# Shaping a nanobody against a DUF1904 protein

A glutamate sits on a helix of the target, a bacterial DUF1904 domain-containing protein, with a serine and a leucine about a turn away. The starting nanobody covers this patch, a neighbouring helix and nearby loops. Nothing here is measured: every structure and outcome is computed.

Target: MPHLRFRAVEAHIVESLVPTLLNELSSLLSTARNAFTFELINTQYFAEGGVYPMVEVLWFGREQQTQDQIAQVITDQIRQLLGADSHLAVVFIPLQRTAYYLDGQHF

Starting nanobody: QVQLVESGGGSVQPGESLRLSCQASGRLSDFNNVAWYRQAPGKQRELVARILSSGRAFYGDSAWGRFTISRDNTRNTVYLQMTSLNVEDTAVYYCNGKQVDDDYFGEPKEYWGRGTQVTVSS

Here is the predicted structure of the unmutated complex.
């Protein structure tokens, strides 16, 4: 269900984040823990601007208030590991249920 | 049957405090999150505060800085401490609890209390 994709962050940071993110996000969304996926996407950057962590959240979407709360959880937990002044982005990519197939059946 | 029962409502004057309680008939730890909502006459129901199983709390704009949500798993109770109440806080306050369904892709089970009235008037 929710798929979290991490960019521009070290693997050990992601490994440290998964247990605590899983706990709080499954609580916030009331979603089964085994519905979450967490992946690190390795990328090359071709700009002189700073590289900062980006988290993409692929989900079916809910109200804006819930989206804001998820963003706050992700931001707070990353900053606990990287420092309170860390720059990072959280991006939401809403999916349509009928465009998501699991074992040949859409939602 | 899981039930949520609110208490602690009443009539107070502006500037006073109230503490609302939401008691679960089962284990409070079985809820993924618990929230307080309120609805004033003629207005849409709005989130006041939410508390996750981790203890992390979120507050609606109307409650920020004045209200505190907390949980006590040993008493199976979630509290809303309200301070600096004003007349615009007059509403029925509802406890809401959500549990993950056994269905991997189903909607969470949602439970509502019957509400407790809070009235702020001079």

Numbering is sequential along each chain, not by an antibody scheme. Edits are always in the binder, and each design is compared with the baseline, the best design so far.

## Design 1

Q: What follows from Asn33 to Gly, Ser54 to Arg, Phe58 to Tyr and Glu107 to Gln?

A: Predicted affinity decreases sharply, and no reliable pose emerges. In the baseline, CDR1's Asn33 hydrogen-bonds to target Ser27, Leu28 and Ser30. In CDR2, Ser54 bonds to target Glu24, and Phe58 rests on target Leu28, Gln69, Gln72 and Val73. CDR3's Glu107 has no steady partner. No single edit can be blamed.

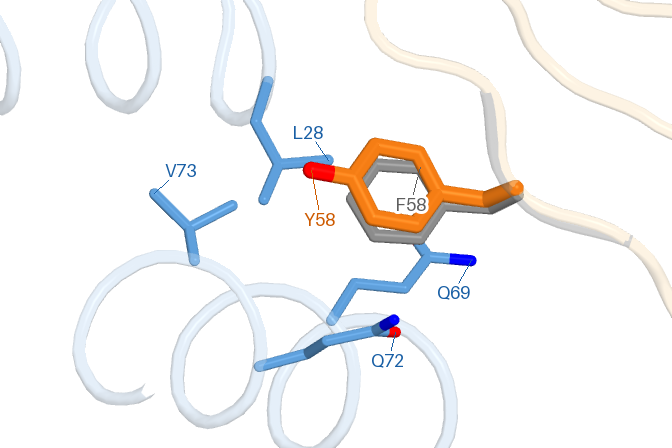
Phe58 to Tyr, overlaid on the baseline pose, with the old side chain gray, the new one orange and target Leu28, Gln69, Gln72 and Val73 blue. In every panel, a dashed line is a polar contact in that particular model; a bond that most other predictions lack is treated as absent in the text.

## Design 2

Q: How do Arg56 to Ser and Phe105 to Val fare together?

A: They come out far behind in the prediction, with no dependable pose. CDR2's Arg56 forms salt bridges with target Glu24 and Asp76 and lies against target Val73, while CDR3's Phe105 touches target Leu102. Both replacements are smaller, and serine is uncharged.

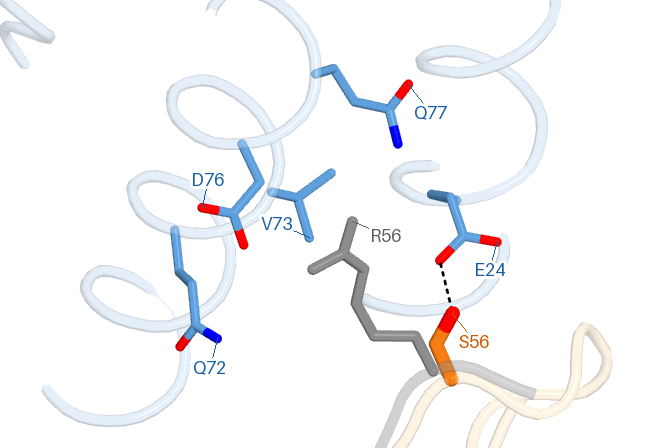
Arg56 to Ser beside target Glu24, Val73 and Asp76.

## Design 3

Q: What about Leu52 to Met, Arg56 to Lys, Tyr104 to Trp and Glu107 to Ala?

A: The predicted effect is strongly negative, and the pose is uncertain. In the baseline, CDR2's Leu52 nestles against target Glu24, Ser27 and Leu28, and CDR3's Tyr104 meets target Asn34. Lysine keeps Arg56's charge without its broad, forked tip, but the other edits obscure whether that matters.

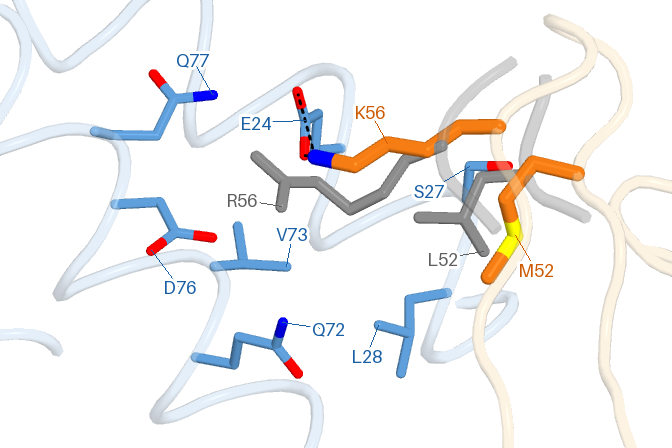
Arg56 to Lys and Leu52 to Met near target Glu24, Ser27, Leu28 and Asp76.

## Design 4

Q: What does Asn32 to Asp do in CDR1?

A: Predicted affinity increases, and this becomes the baseline. Aspartate keeps the backbone hydrogen bond to target Ser27 and the packing against target Ser27 and Ser30. It adds a hydrogen bond to Ser30, which binder Asn33 gives up; a charged carboxylate may be the better partner there. Binder Tyr104 also gains contact with target Leu102.

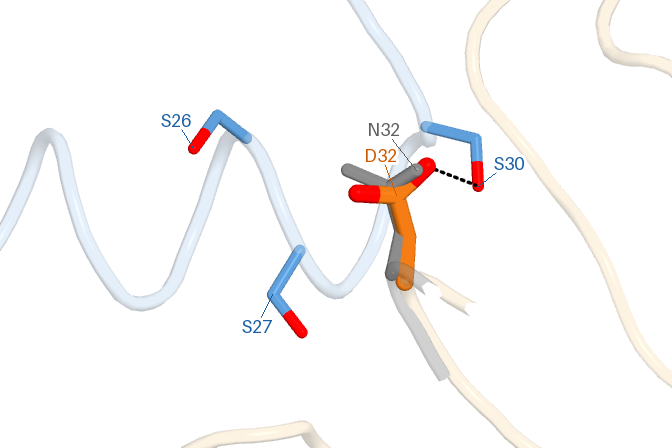
Asn32 to Asp beside target Ser26, Ser27 and Ser30.

## Design 5

Q: What happens with Arg56 to Ser alone?

A: It is predicted to impair binding. Serine hydrogen-bonds to target Glu24, but the salt bridges to target Glu24 and Asp76 vanish, as does the packing on Glu24 and target Val73. Binder Ser54 also stops packing against Glu24. This acidic patch appears to suit a long, positive side chain.

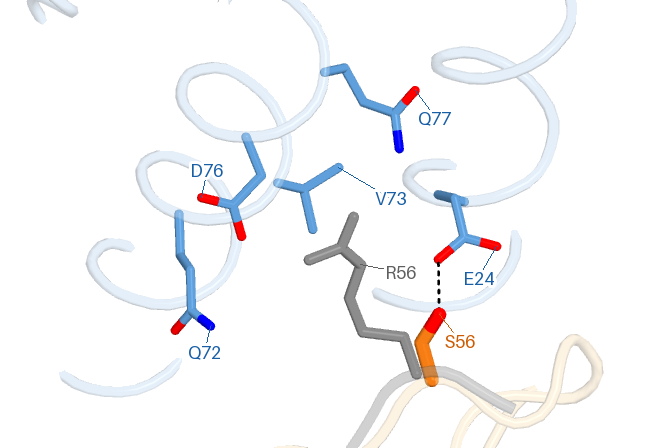
Arg56 to Ser with target Glu24, Val73 and Asp76.

## Design 6

Q: Where do Asp32 to Tyr, Arg56 to Tyr, Tyr104 to Ile and Phe105 to Tyr lead?

A: Predicted affinity decreases steeply, leaving no trustworthy pose. The design removes the carboxylate that bonds to target Ser30 and the charge that pairs with target Glu24 and Asp76. It also alters the rings lying on target Leu102 and Phe107. Several losses may add up.

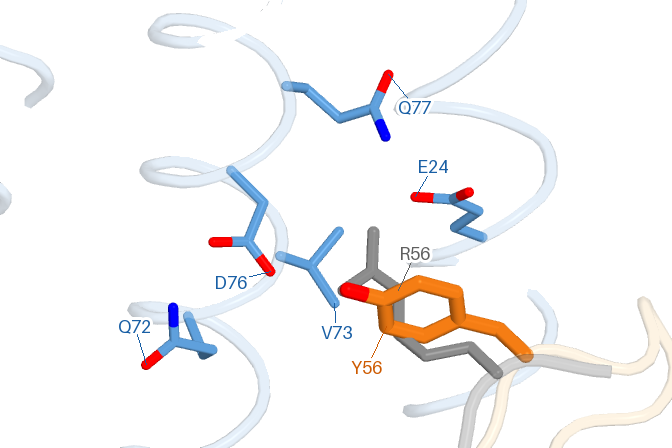
Arg56 to Tyr near target Glu24, Val73 and Asp76.

## Design 7

Q: What is the effect of Phe58 to Gln?

A: The predicted effect is severely negative, and the binder finds no convincing pose. The baseline ring covers target Leu28 and Val73, between them a greasy patch, and touches target Gln69 and Gln72. A flexible, polar glutamine probably cannot replace that flat hydrophobic surface.

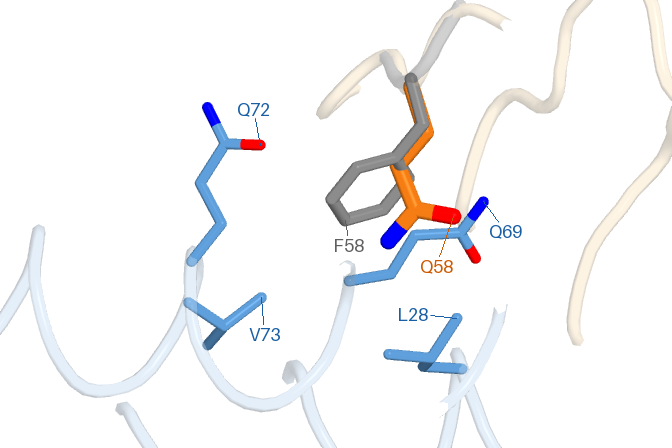
Phe58 to Gln, overlaid on the baseline pose, with target Leu28, Gln69, Gln72 and Val73.

## Design 8

Q: How does the set Asn33 to Ser, Arg56 to His, Phe58 to Pro and Phe105 to Tyr compare?

A: It falls far behind in the prediction, without a settled pose. Asn33's bonds to the backbone of target Ser27 and Leu28 are at stake, as is Phe105's contact with target Phe107. Losing both Arg56 and Phe58 could suffice, since replacing either alone is already costly.

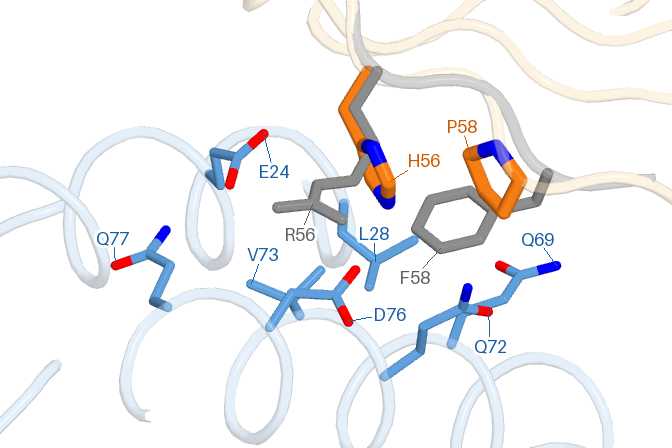
Arg56 to His and Phe58 to Pro, overlaid on the baseline pose, near target Glu24, Leu28, Val73 and Asp76.

## Design 9

Q: What comes of Glu107 to Asp?

A: Predicted affinity is about the same, so the baseline stays. In this baseline, binder Glu107 forms a salt bridge with target Arg97, and the shorter aspartate preserves it. Either acid seems to reach.

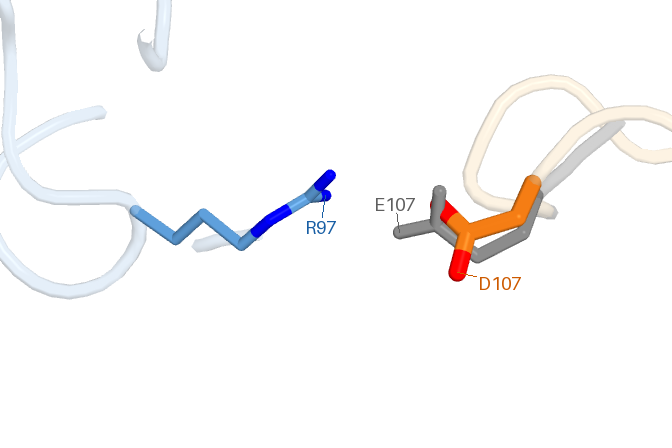
Glu107 to Asp beside target Arg97.

## Design 10

Q: What do Phe31 to Leu, Ser53 to Thr, Gln99 to Lys and Val100 to Ala bring?

A: Together they are predicted to improve binding, and all carry forward. CDR1's position 31 has no steady contact either way. CDR2's Thr53 keeps serine's hydrogen bonds to target Ser27. In CDR3, position 99 still only grazes target Ser30, while Ala100 keeps target Thr31 but loses Ser30 and Ala32.

Binder Tyr104 gains target Met1 and Phe107, and the hydrogen bond to Ser30 passes from binder Asp32 to Asn33. The contacts do not single out a cause.

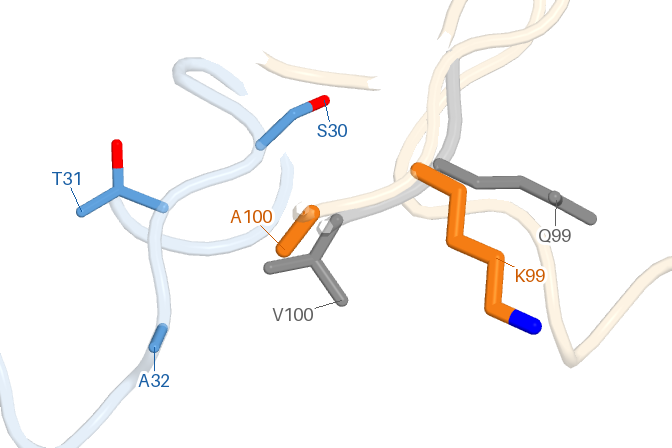
Val100 to Ala and Gln99 to Lys near target Ser30, Thr31 and Ala32.

## Design 11

Q: What does Tyr104 to Pro do?

A: The predicted effect is roughly neutral, and the edit is not kept. Tyrosine lies against target Met1, Ala35, Leu102 and Phe107, whereas proline merely brushes target Asn34. Binder Phe105 also loses target Gln105. The tyrosine's packing may be worth little, or proline's rigidity may compensate.

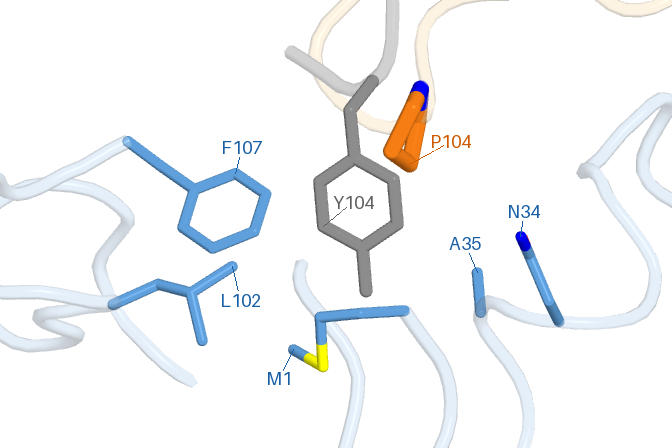
Tyr104 to Pro among target Met1, Asn34, Ala35, Leu102 and Phe107.

## Design 12

Q: How do Leu52 to Glu and Arg56 to Asn turn out?

A: They are predicted to impair binding greatly, and no firm pose remains. An acid replaces the leucine that touches target Glu24 and Leu28, just as the neighbouring positive charge disappears. Repulsion and lost packing are both plausible.

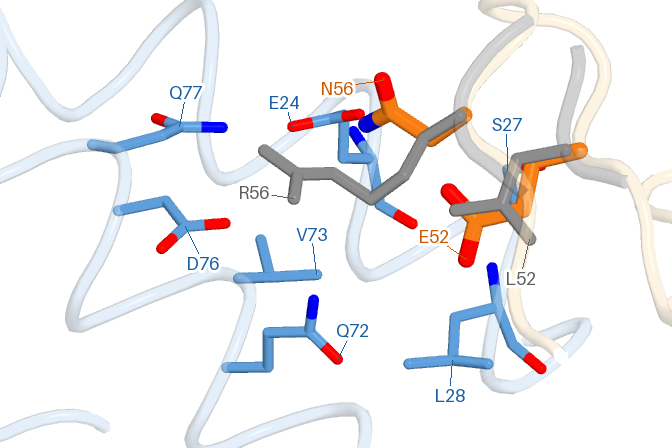
Arg56 to Asn and Leu52 to Glu, overlaid on the baseline pose, near target Glu24, Leu28 and Asp76.

## Design 13

Q: What if Lys99 goes back to Gln?

A: The prediction hardly moves, and lysine stays. Both residues just skim target Ser30, though binder Tyr104 loses target Met1. Lys99 is therefore unlikely to explain the gain in design 10.

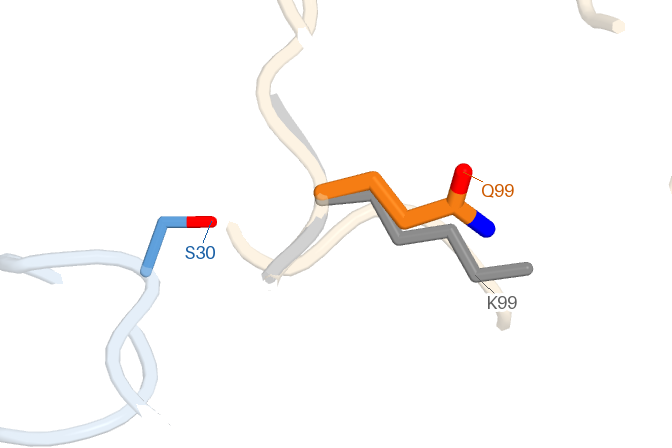
Lys99 to Gln beside target Ser30.

## Design 14

Q: What results from Leu52 to Arg, Phe58 to Leu, Phe105 to Arg and Pro108 to Ile?

A: Predicted affinity decreases drastically, with no credible pose. Leu52 and Phe58 both cover target Leu28 in the baseline, Phe105 meets target Gln105 and Phe107, and CDR3's Pro108 rests on target Ser30. Charged arginines may suit these packing positions poorly, though no edit is isolated.

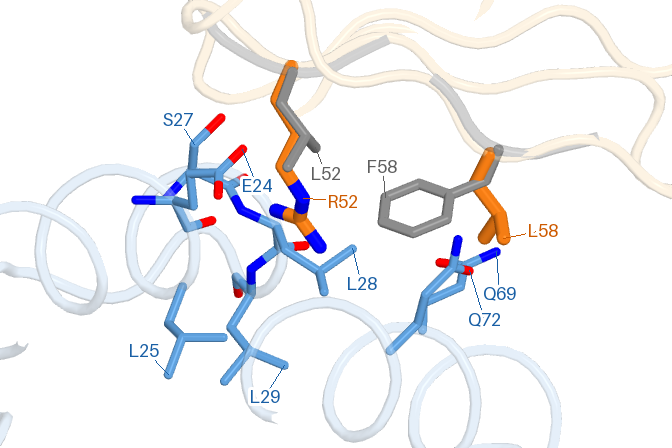
Phe58 to Leu and Leu52 to Arg, overlaid on the baseline pose, near target Glu24, Leu28 and Gln69.

## Design 15

Q: What changes with Tyr104 to Phe?

A: Predicted binding is essentially unchanged, so the baseline holds. The ring still touches target Ala35, Leu102 and Phe107, losing only Met1. The hydroxyl seems dispensable.

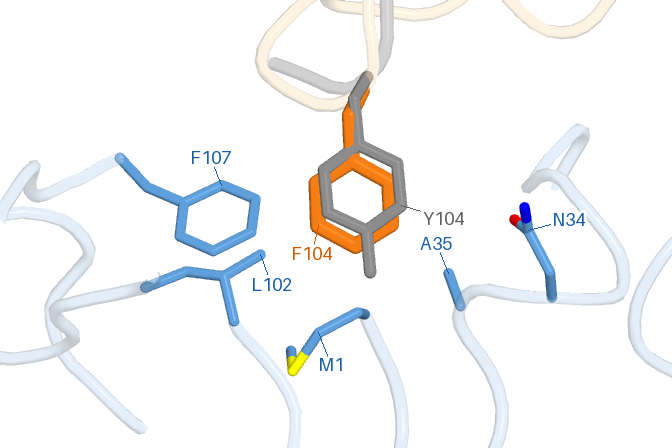
Tyr104 to Phe among target Met1, Ala35, Leu102 and Phe107.

## Design 16

Q: How does Pro108 to Leu fare?

A: It comes out behind in the prediction. Proline sits against target Ser30, which leucine scarcely reaches. Binder Tyr104 loses target Met1, binder Phe105 loses target Gln105, and the Ser30 hydrogen bond shifts from binder Asn33 to Asp32. Proline may hold CDR3 in a useful shape.

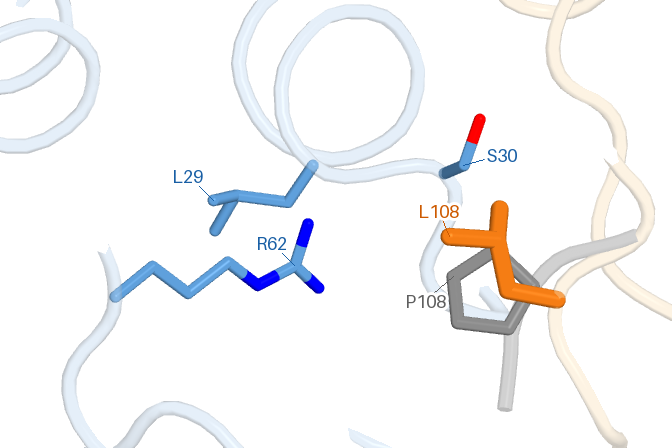
Pro108 to Leu near target Leu29, Ser30 and Arg62.

## Design 17

Q: What do Ala100 to His and Tyr104 to Pro do together?

A: The predicted effect is positive, and both enter the baseline. Where alanine touches only target Thr31, histidine spans target Ser30, Thr31 and Ala32 and adds a backbone hydrogen bond to Ser30. Pro104 retains only target Leu102. Binder Lys98 now packs against Ser30, and binder Asp32 takes over Asn33's bond to it. Since Pro104 alone is neutral, histidine probably drives the gain, perhaps helped by the pairing.

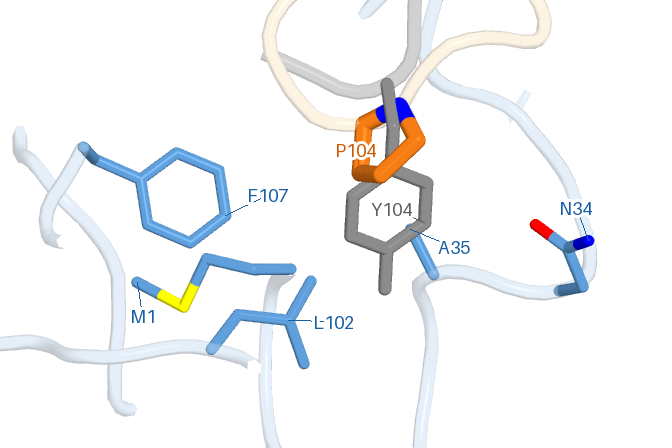
Tyr104 to Pro with target Met1, Asn34, Ala35, Leu102 and Phe107.

## Design 18

Q: What is the outcome of Lys98 to Ala in CDR3?

A: Predicted affinity stays about level, and the edit is not adopted. Alanine removes a like charge near target Arg62 but gives up most of the contact with target Ser30, to which binder Lys99 gains a backbone hydrogen bond. These changes may cancel.

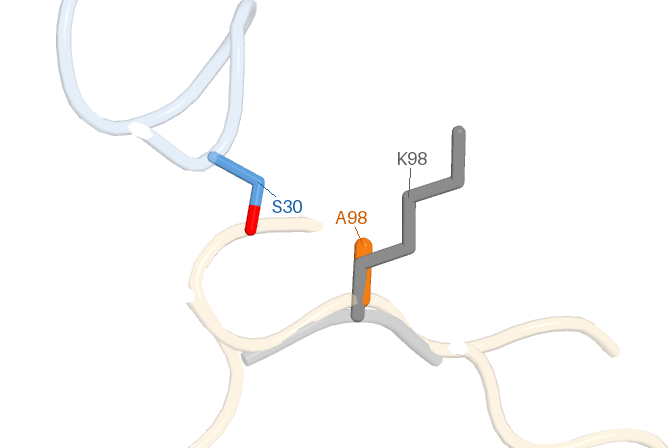
Lys98 to Ala beside target Ser30.

## Design 19

Q: What happens with Ser54 to Asp?

A: It is predicted to impair binding severely. Serine's hydrogen bond to target Glu24 gives way to two neighbouring negative charges, which probably repel. Aspartate still touches Glu24, but binder Arg56 no longer packs there. In CDR3, Pro104 loses target Leu102, and Phe105 trades target Gln105 for Met1.

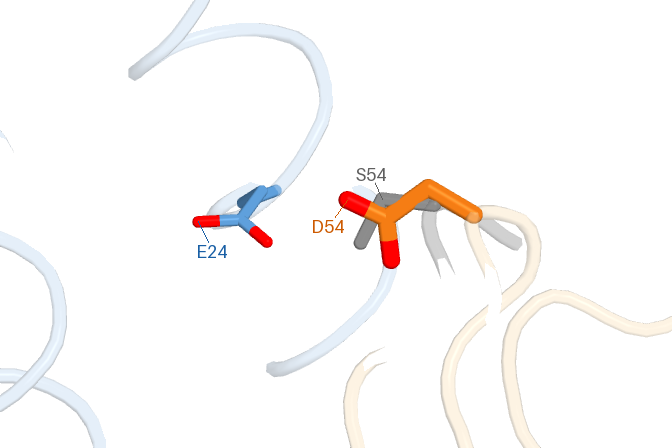
Ser54 to Asp beside target Glu24.

## The overall best

Design 17 comes out far ahead of the start in the prediction, with a confidently modelled interface. It carries Phe31 to Leu, Asn32 to Asp, Ser53 to Thr, Gln99 to Lys, Val100 to His and Tyr104 to Pro.

Final nanobody: QVQLVESGGGSVQPGESLRLSCQASGRLSDLDNVAWYRQAPGKQRELVARILTSGRAFYGDSAWGRFTISRDNTRNTVYLQMTSLNVEDTAVYYCNGKKHDDDPFGEPKEYWGRGTQVTVSS

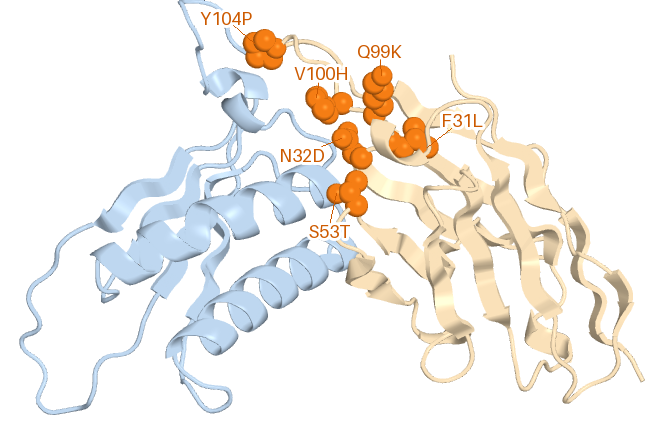
The final complex, with the target pale blue, the binder pale orange and side chains that differ from the start as orange spheres.

## What this target wants

The predictions favor a CDR2 that matches the target's helices: Arg56 bridging target Glu24 and Asp76, a neutral hydrogen-bond donor such as Ser54 beside Glu24, and Phe58 over target Leu28. Leu52 shares that hydrophobic patch, though it is never edited alone.

Along target Ser27 to Ala32, they favor hydrogen-bonding partners: binder Asp32, Asn33, a hydroxyl at 53 and probably His100, with Pro108 supporting CDR3. Binder positions 98, 99 and 104 tolerate the alternatives tried, and 107 accepts either acid.

The predictions argue against an acid next to target Glu24, a short neutral residue at binder position 56, a polar replacement for Phe58 and leucine in place of Pro108.